# Mutating a minibinder against a DUF1801 protein

The target is a DUF1801 domain-containing protein from Alphaproteobacteria.

Target sequence: MVEGPGLTPVEYLDRFFDELRAEVRANPKLAARLVKALGGNVVFENETKMEIANPYALATGPKAKFLSVFGAMKLGDIKKVLKENNLATRVDMNGKSADQLIEMMYNRAAMKVQERKSSF

Starting binder: MSFSEKALKILKLILSLEDGDGVIVIDNVWVDIAKENGKIYLVLERIKKKGDKKEKKEAYVYFNFNPSNPFDALLIIAIAYAYVQDLDDDQ

Modelled complex:
Amino acid sequence: MVEGPGLTPVEYLDRFFDELRAEVRANPKLAARLVKALGGNVVFENETKMEIANPYALATGPKAKFLSVFGAMKLGDIKKVLKENNLATRVDMNGKSADQLIEMMYNRAAMKVQERKSSF
Amino acid sequence: MSFSEKALKILKLILSLEDGDGVIVIDNVWVDIAKENGKIYLVLERIKKKGDKKEKKEAYVYFNFNPSNPFDALLIIAIAYAYVQDLDDDQ
Repeated sequence: MVEGPGLTPVEYLDRFFDELRAEVRANPKLAARLVKALGGNVVFENETKMEIANPYALATGPKAKFLSVFGAMKLGDIKKVLKENNLATRVDMNGKSADQLIEMMYNRAAMKVQERKSSF
Repeated sequence: MSFSEKALKILKLILSLEDGDGVIVIDNVWVDIAKENGKIYLVLERIKKKGDKKEKKEAYVYFNFNPSNPFDALLIIAIAYAYVQDLDDDQ
């Protein structure tokens, strides 16, 4: 039992969440590391206009970010991104899971970026 | 509704979903949920006007849900929701 001027357990929890919210807003990278420590994955975006996910741009960065961004997409949207970016045909995509499609997207986008840099 | 209750509402929808999709809107935060073989995928999004421009905050989240220990999921949801929520957005 805790006595004195201290907080009740509920009040401690409320204060913890207040501080957590403030820290998430002030330091999204630390917040992302906390999510990872909890067994999850998160990617935060803060933009002044709407943009769609670009597999070529994301493939130049860390693979974990690529997987987190596309790992949150529905299967149909993953297929649409692959087709619209000329990264896979319908035959390539046949019978594959979302995880398999995301891996294929990463590998092909990264390869095309490197080929473009090397083709001179 | 308190901040904890908002995060719990998202978690409750996740618990009630069969594999497939769901959506919930809390305080102008759109939460798109996909559940597949125990994996949870979230896209949290908020759009607000700033003068003539629109600002957008998004979080893309995925995790394996463990029904024996839902507190980890609750914290993950709370962190993601806190990021996309704007406390100054009462206008």

Every structure and every effect on binding described here is a computational prediction, not a measurement.

## The paired strands

The first variant combines K54E and F63L at opposite ends of binder strand 4, where K54 grazes target E47 and F63 brushes target G39 and G40. Swapping these in is predicted to leave a far weaker binder. No reliable pose emerges, and such light contacts do not explain the loss. The starting design remains the parent, the best design so far.

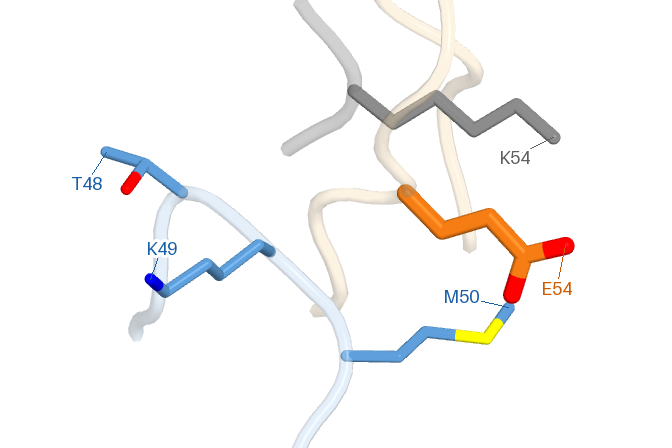
K54E overlaid on the parent's pose near target T48, K49 and M50, with the old side chain gray, the new one orange and target residues blue. The close-ups each come from a single predicted structure, whose polar contacts are dashed; only those that persist from model to model count as bonds in the text.

Next come V43A, at a strand 3 position without steady target contact, and E58S, where the binder's backbone hydrogen-bonds to that of target E45. This variant should bind more avidly than the parent, and both mutations carry forward. The pose shifts but the backbone bond persists. Removing a negative charge near target E45 may help, though neither mutation is tested alone.

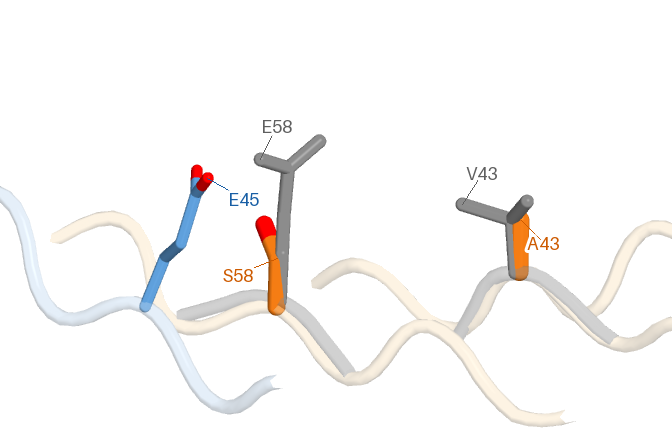
E58S and V43A, with target E45.

## The helical face and its flanks

D52M changes a loop residue with no lasting contact, while L75E replaces a helix 2 leucine resting on target F17 and L38. With both applied, binding should weaken sharply. No dependable pose remains, probably because burying a carboxylate against hydrophobic side chains is costly.

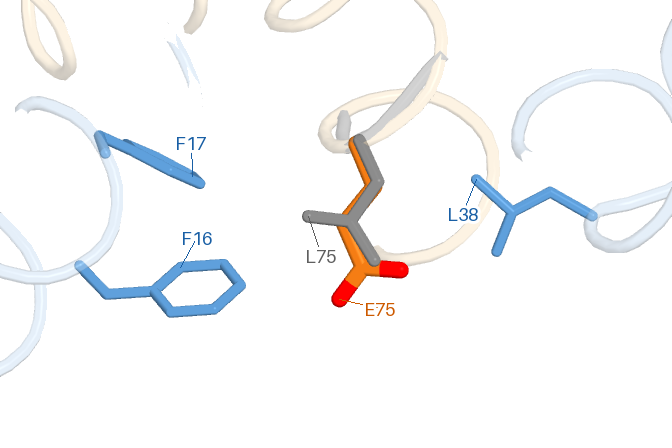
L75E overlaid on the parent's pose near target F16, F17 and L38.

F3E and Y83Q replace two aromatics. Binder F3, in helix 1, lies against target F17 and R21; Y83, in helix 2, meets target P28, F44 and E45 and bonds to the E45 backbone. In silico, the pair looks like a downgrade. E3 forms a salt bridge with target R21 and Q83 bonds to the target V24 backbone, but these polar links apparently cannot replace ring packing.

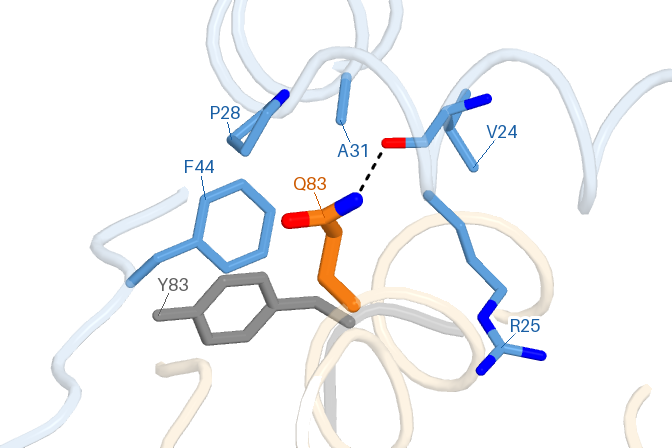
Y83Q with target V24, R25, P28, A31 and F44.

K53N and K57I remove strand 4 lysines that touch target M50 and N46, respectively, the latter lysine also sitting near target R25. Predicted binding is on par with the parent, which is retained. N53 meets target K49, while I57 only skims target E45 and N46. Relief of charge repulsion may offset lost packing.

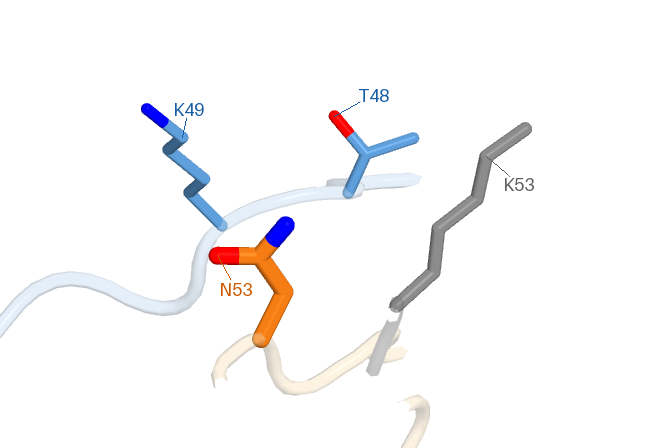
K53N with target T48 and K49.

Y62R changes a strand 4 residue paired with target N41, and A82E a helix 2 alanine tucked against target V24 and R21. Swapping these in is expected to leave a weaker binder. R62 keeps the pairing and E82 gains salt bridges to target R21 and R25, yet binder L74 loses target F17. Added salt bridges evidently do not guarantee improvement.

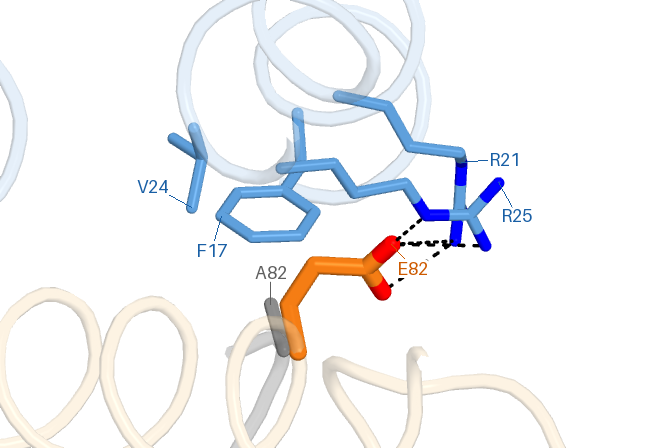
A82E with target F17, R21, V24 and R25.

K54Y alters a residue now backbone-bonded to target K49, while I79K replaces a helix 2 isoleucine nestled among target L20, V24, A31 and V35. This variant should bind far less avidly than the parent. It has no credible pose, most plausibly because that hydrophobic pocket offers lysine's charge no partner.

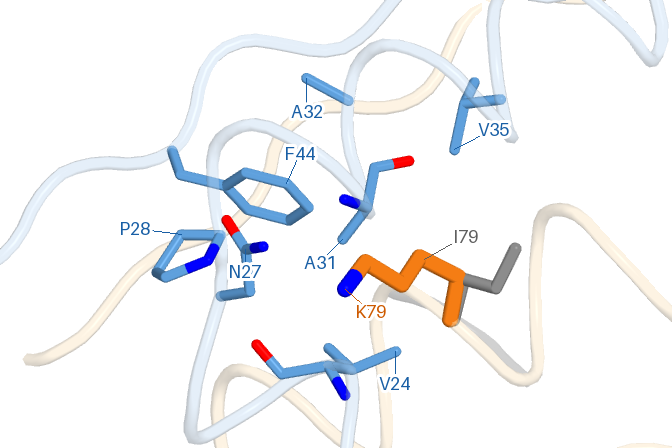
I79K overlaid on the parent's pose near target V24, A31, V35 and F44.

## Around the target's arginines

Y62D and A82G replace the tyrosine lying along target N41 and the alanine against target R21 and V24. When they are applied, binding should strengthen, and this variant becomes the parent. D62 keeps the backbone pairing and adds a hydrogen bond to target N41. The backbones of binder G82 and Y83 now bond to target R25, perhaps because the missing methyl makes room. Either mutation could supply the gain.

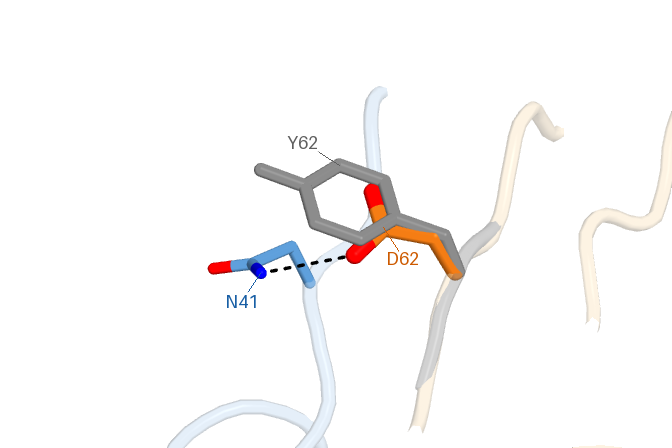
Y62D with target N41.

F63V shrinks the residue brushing target G39 and G40, and Y83H the ring against target V24, P28 and F44. Computationally, this looks like a large downgrade. The pose shifts, with V63 on target G40 and H83 retaining target F44 and bonding to N46. Both H83 and binder I79 lose target V24, suggesting poorer coverage of the hydrophobic patch.

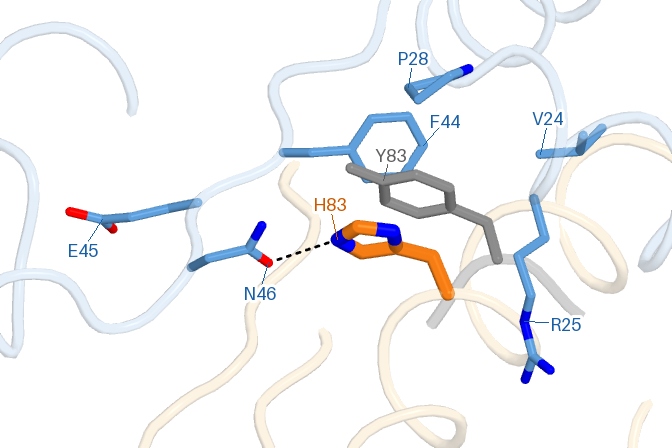
Y83H with target V24, P28, F44 and N46.

G82A restores the methyl where the binder backbone bonds to target R25, and D90N neutralizes a loop residue salt-bridged to target R21. Modelled binding is worse than the parent's. A82 regains target R21 and V24, but positions 82 and 83 lose their bonds to R25, and binder Q85 and N90 both release R21.

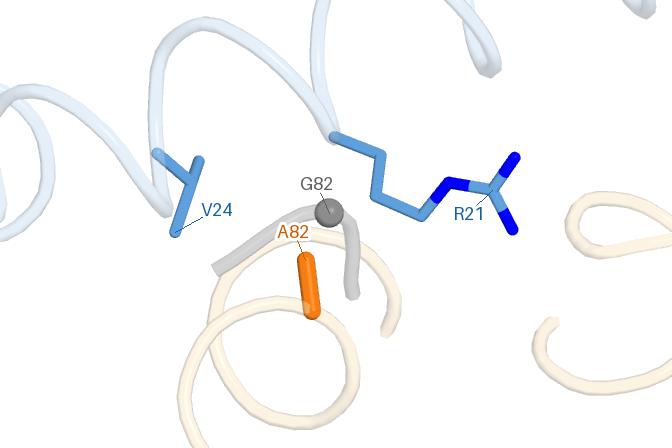
G82A with target R21 and V24.

G82A now comes with Q85E, at a loop glutamine hydrogen-bonded to target R21 and R25. Swapping these in should leave an about equally good binder, so the parent stays. A82 packs as before, while E85 forms salt bridges with both arginines. Alanine thus seems tolerable when nearby acidic residues keep those arginines engaged.

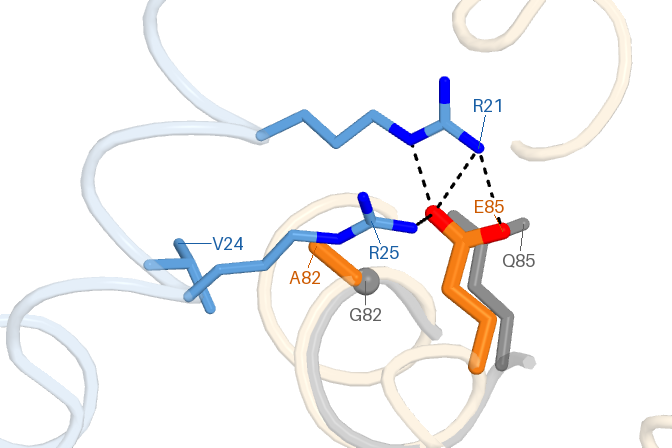
Q85E and G82A with target R21, V24 and R25.

## Where strand meets helix

K53N accompanies A59W on strand 4, where K53 now grazes target T48 and M50, and A59 sits against target F44. This variant should bind much less avidly. N53 has no steady contact, W59 reaches target A31, A32 and V35, and the pairing slips by one residue: binder K56, S58 and Y60 now bond to target T48, N46 and F44. Tryptophan is probably too bulky for the original alignment.

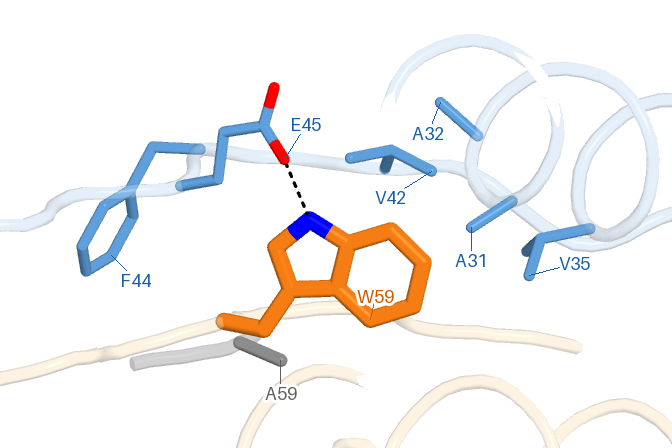
A59W with target A31, A32, V35, V42, F44 and E45.

S58E returns glutamate opposite target E45, and Y83V removes the ring covering target V24, P28 and F44. With both applied, binding should weaken greatly. In the shifted pose, E58 loses its backbone bond and V83 misses target P28. Glutamate paired normally in the starting design, so the lost ring may be the larger problem.

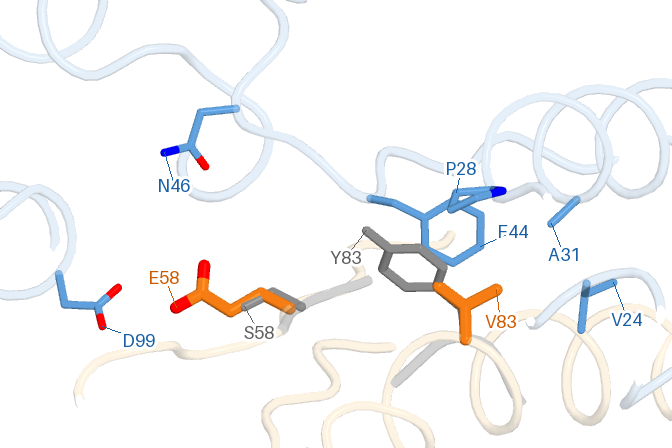
Y83V and S58E with target V24, P28, F44 and N46.

W30Q changes a strand 2 residue without steady contact, and E55K a strand 4 residue skimming target N46, E47 and T48. In silico, they look like a downgrade. K55 hydrogen-bonds to target N46, but the pose moves and binder K56 loses its backbone bond to target E47. Frayed pairing may outweigh the new bond.

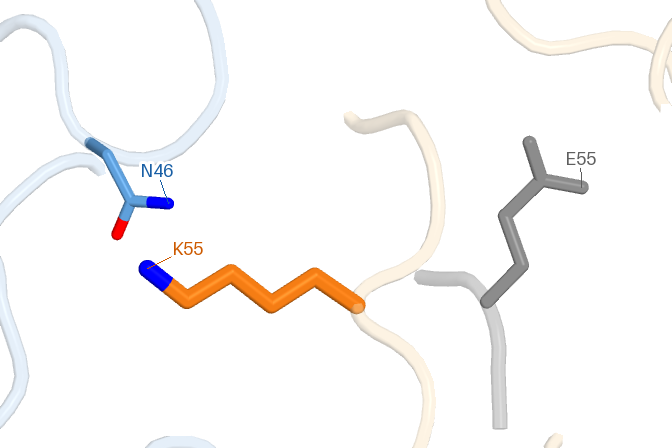
E55K with target N46.

## Helix 1 and the interface edges

F3Y adds a hydroxyl to the ring on target F17 and R21, while I47L changes a strand 3 residue lacking steady contact. Predicted binding is worse than the parent's. Y3 keeps the same partners and L47 gains none, so the contacts leave this unexplained.

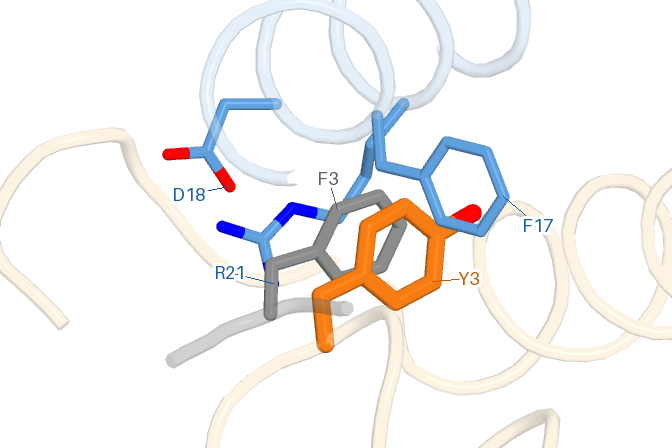
F3Y with target F17, D18 and R21.

F3N and Y83N remove that same phenylalanine and the tyrosine on target V24, P28 and F44. Swapping them in is predicted to leave a far weaker binder. N3 bonds to target D18 and R21, and N83 to the target V24 backbone, but they give up F17 and P28. Again, polar bonds seem a poor exchange for aromatic packing.

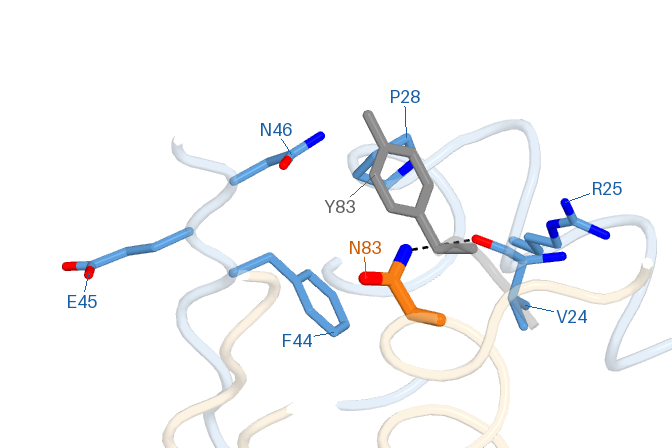
Y83N with target V24, R25, P28 and F44.

S4L replaces a helix 1 serine that touches target L13 and F17 and bonds to D14; K54M replaces a lysine now only skirting target E47 through M50. This variant should bind more avidly, and it becomes the parent. L4 keeps target L13 and F17, M54 pairs its backbone with target K49, and binder E45 gains a salt bridge to target K65. Fuller hydrophobic packing and longer strand pairing may both contribute.

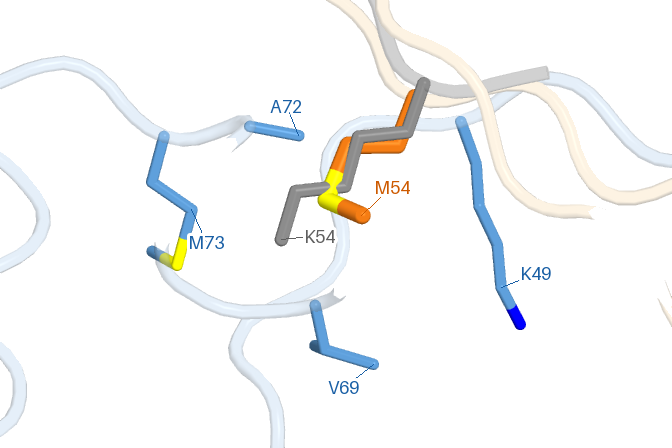
K54M with target K49, V69, A72 and M73.

W30T removes a ring now resting on target A64 and K65, and S58A trims the serine paired with target E45. When both are applied, binding should persist essentially unchanged, and the parent stays. T30 loses contact, while A58 keeps the backbone bond, suggesting that the pairing needs no serine hydroxyl.

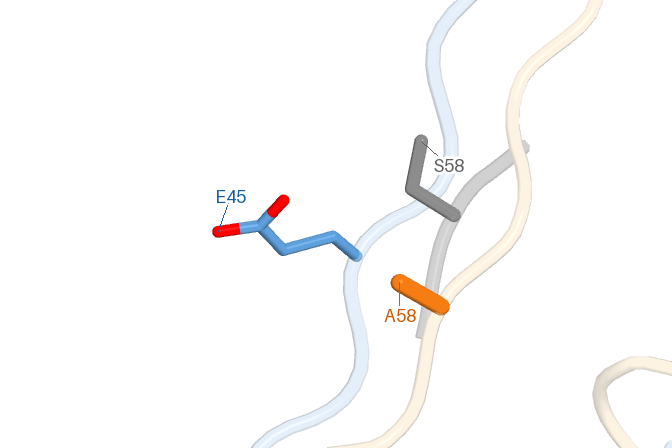
S58A with target E45.

W30Q removes the same ring, alongside I76F at a helix 2 residue touching target V35 and L38. Checked computationally, this looks like a downgrade. Q30 makes no steady contact, F76 extends to target G40, and binder L75 loses target L38. Since losing W30 is tolerated in the preceding variant, crowding by F76 is plausible, though W30Q cannot be cleared.

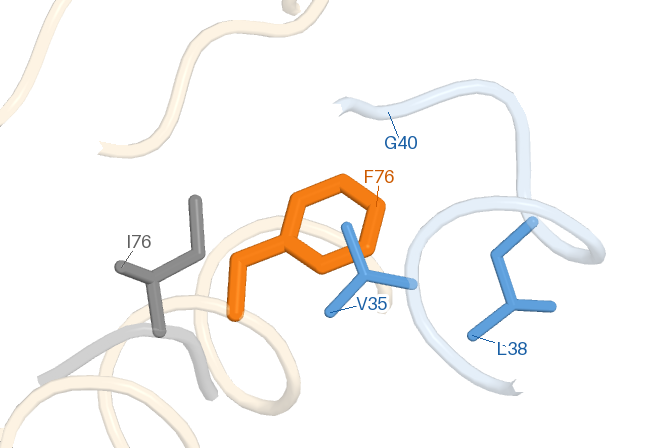
I76F with target V35, L38 and G40.

## The whole interface

The best design carries S4L, V43A, K54M, E58S, Y62D and A82G, and is predicted to bind far better than the start.

Final binder: MSFLEKALKILKLILSLEDGDGVIVIDNVWVDIAKENGKIYLALERIKKKGDKMEKKSAYVDFNFNPSNPFDALLIIAIAYGYVQDLDDDQ

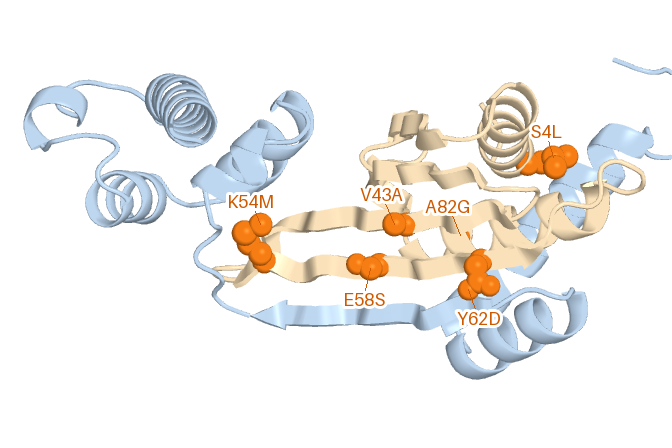
The final complex, with the target pale blue, the binder pale orange and side chains that differ from the start as orange spheres.

Because mutations come in pairs, individual preferences are inferences. The predictions favor a binder strand whose positions 54, 56, 58, 60 and 62 pair with the backbone of target K49, E47, E45, V43 and N41. Small side chains suit binder positions 58 and 59, methionine fits at 54, and aspartate at 62 offers an extra hydrogen bond.

On the binder's helices, they favor aliphatic residues at 4, 75, 76 and 79, phenylalanine at 3 and tyrosine at 83, together covering the hydrophobic surface around target F17, V35, L38 and F44. Glycine or alanine fits at 82, with polar or acidic partners for the target's arginines at 85 and 90. They disfavor charge at 75 or 79, bulk at 59, and trading the rings at 3 and 83 for smaller side chains, even ones that add hydrogen bonds or salt bridges.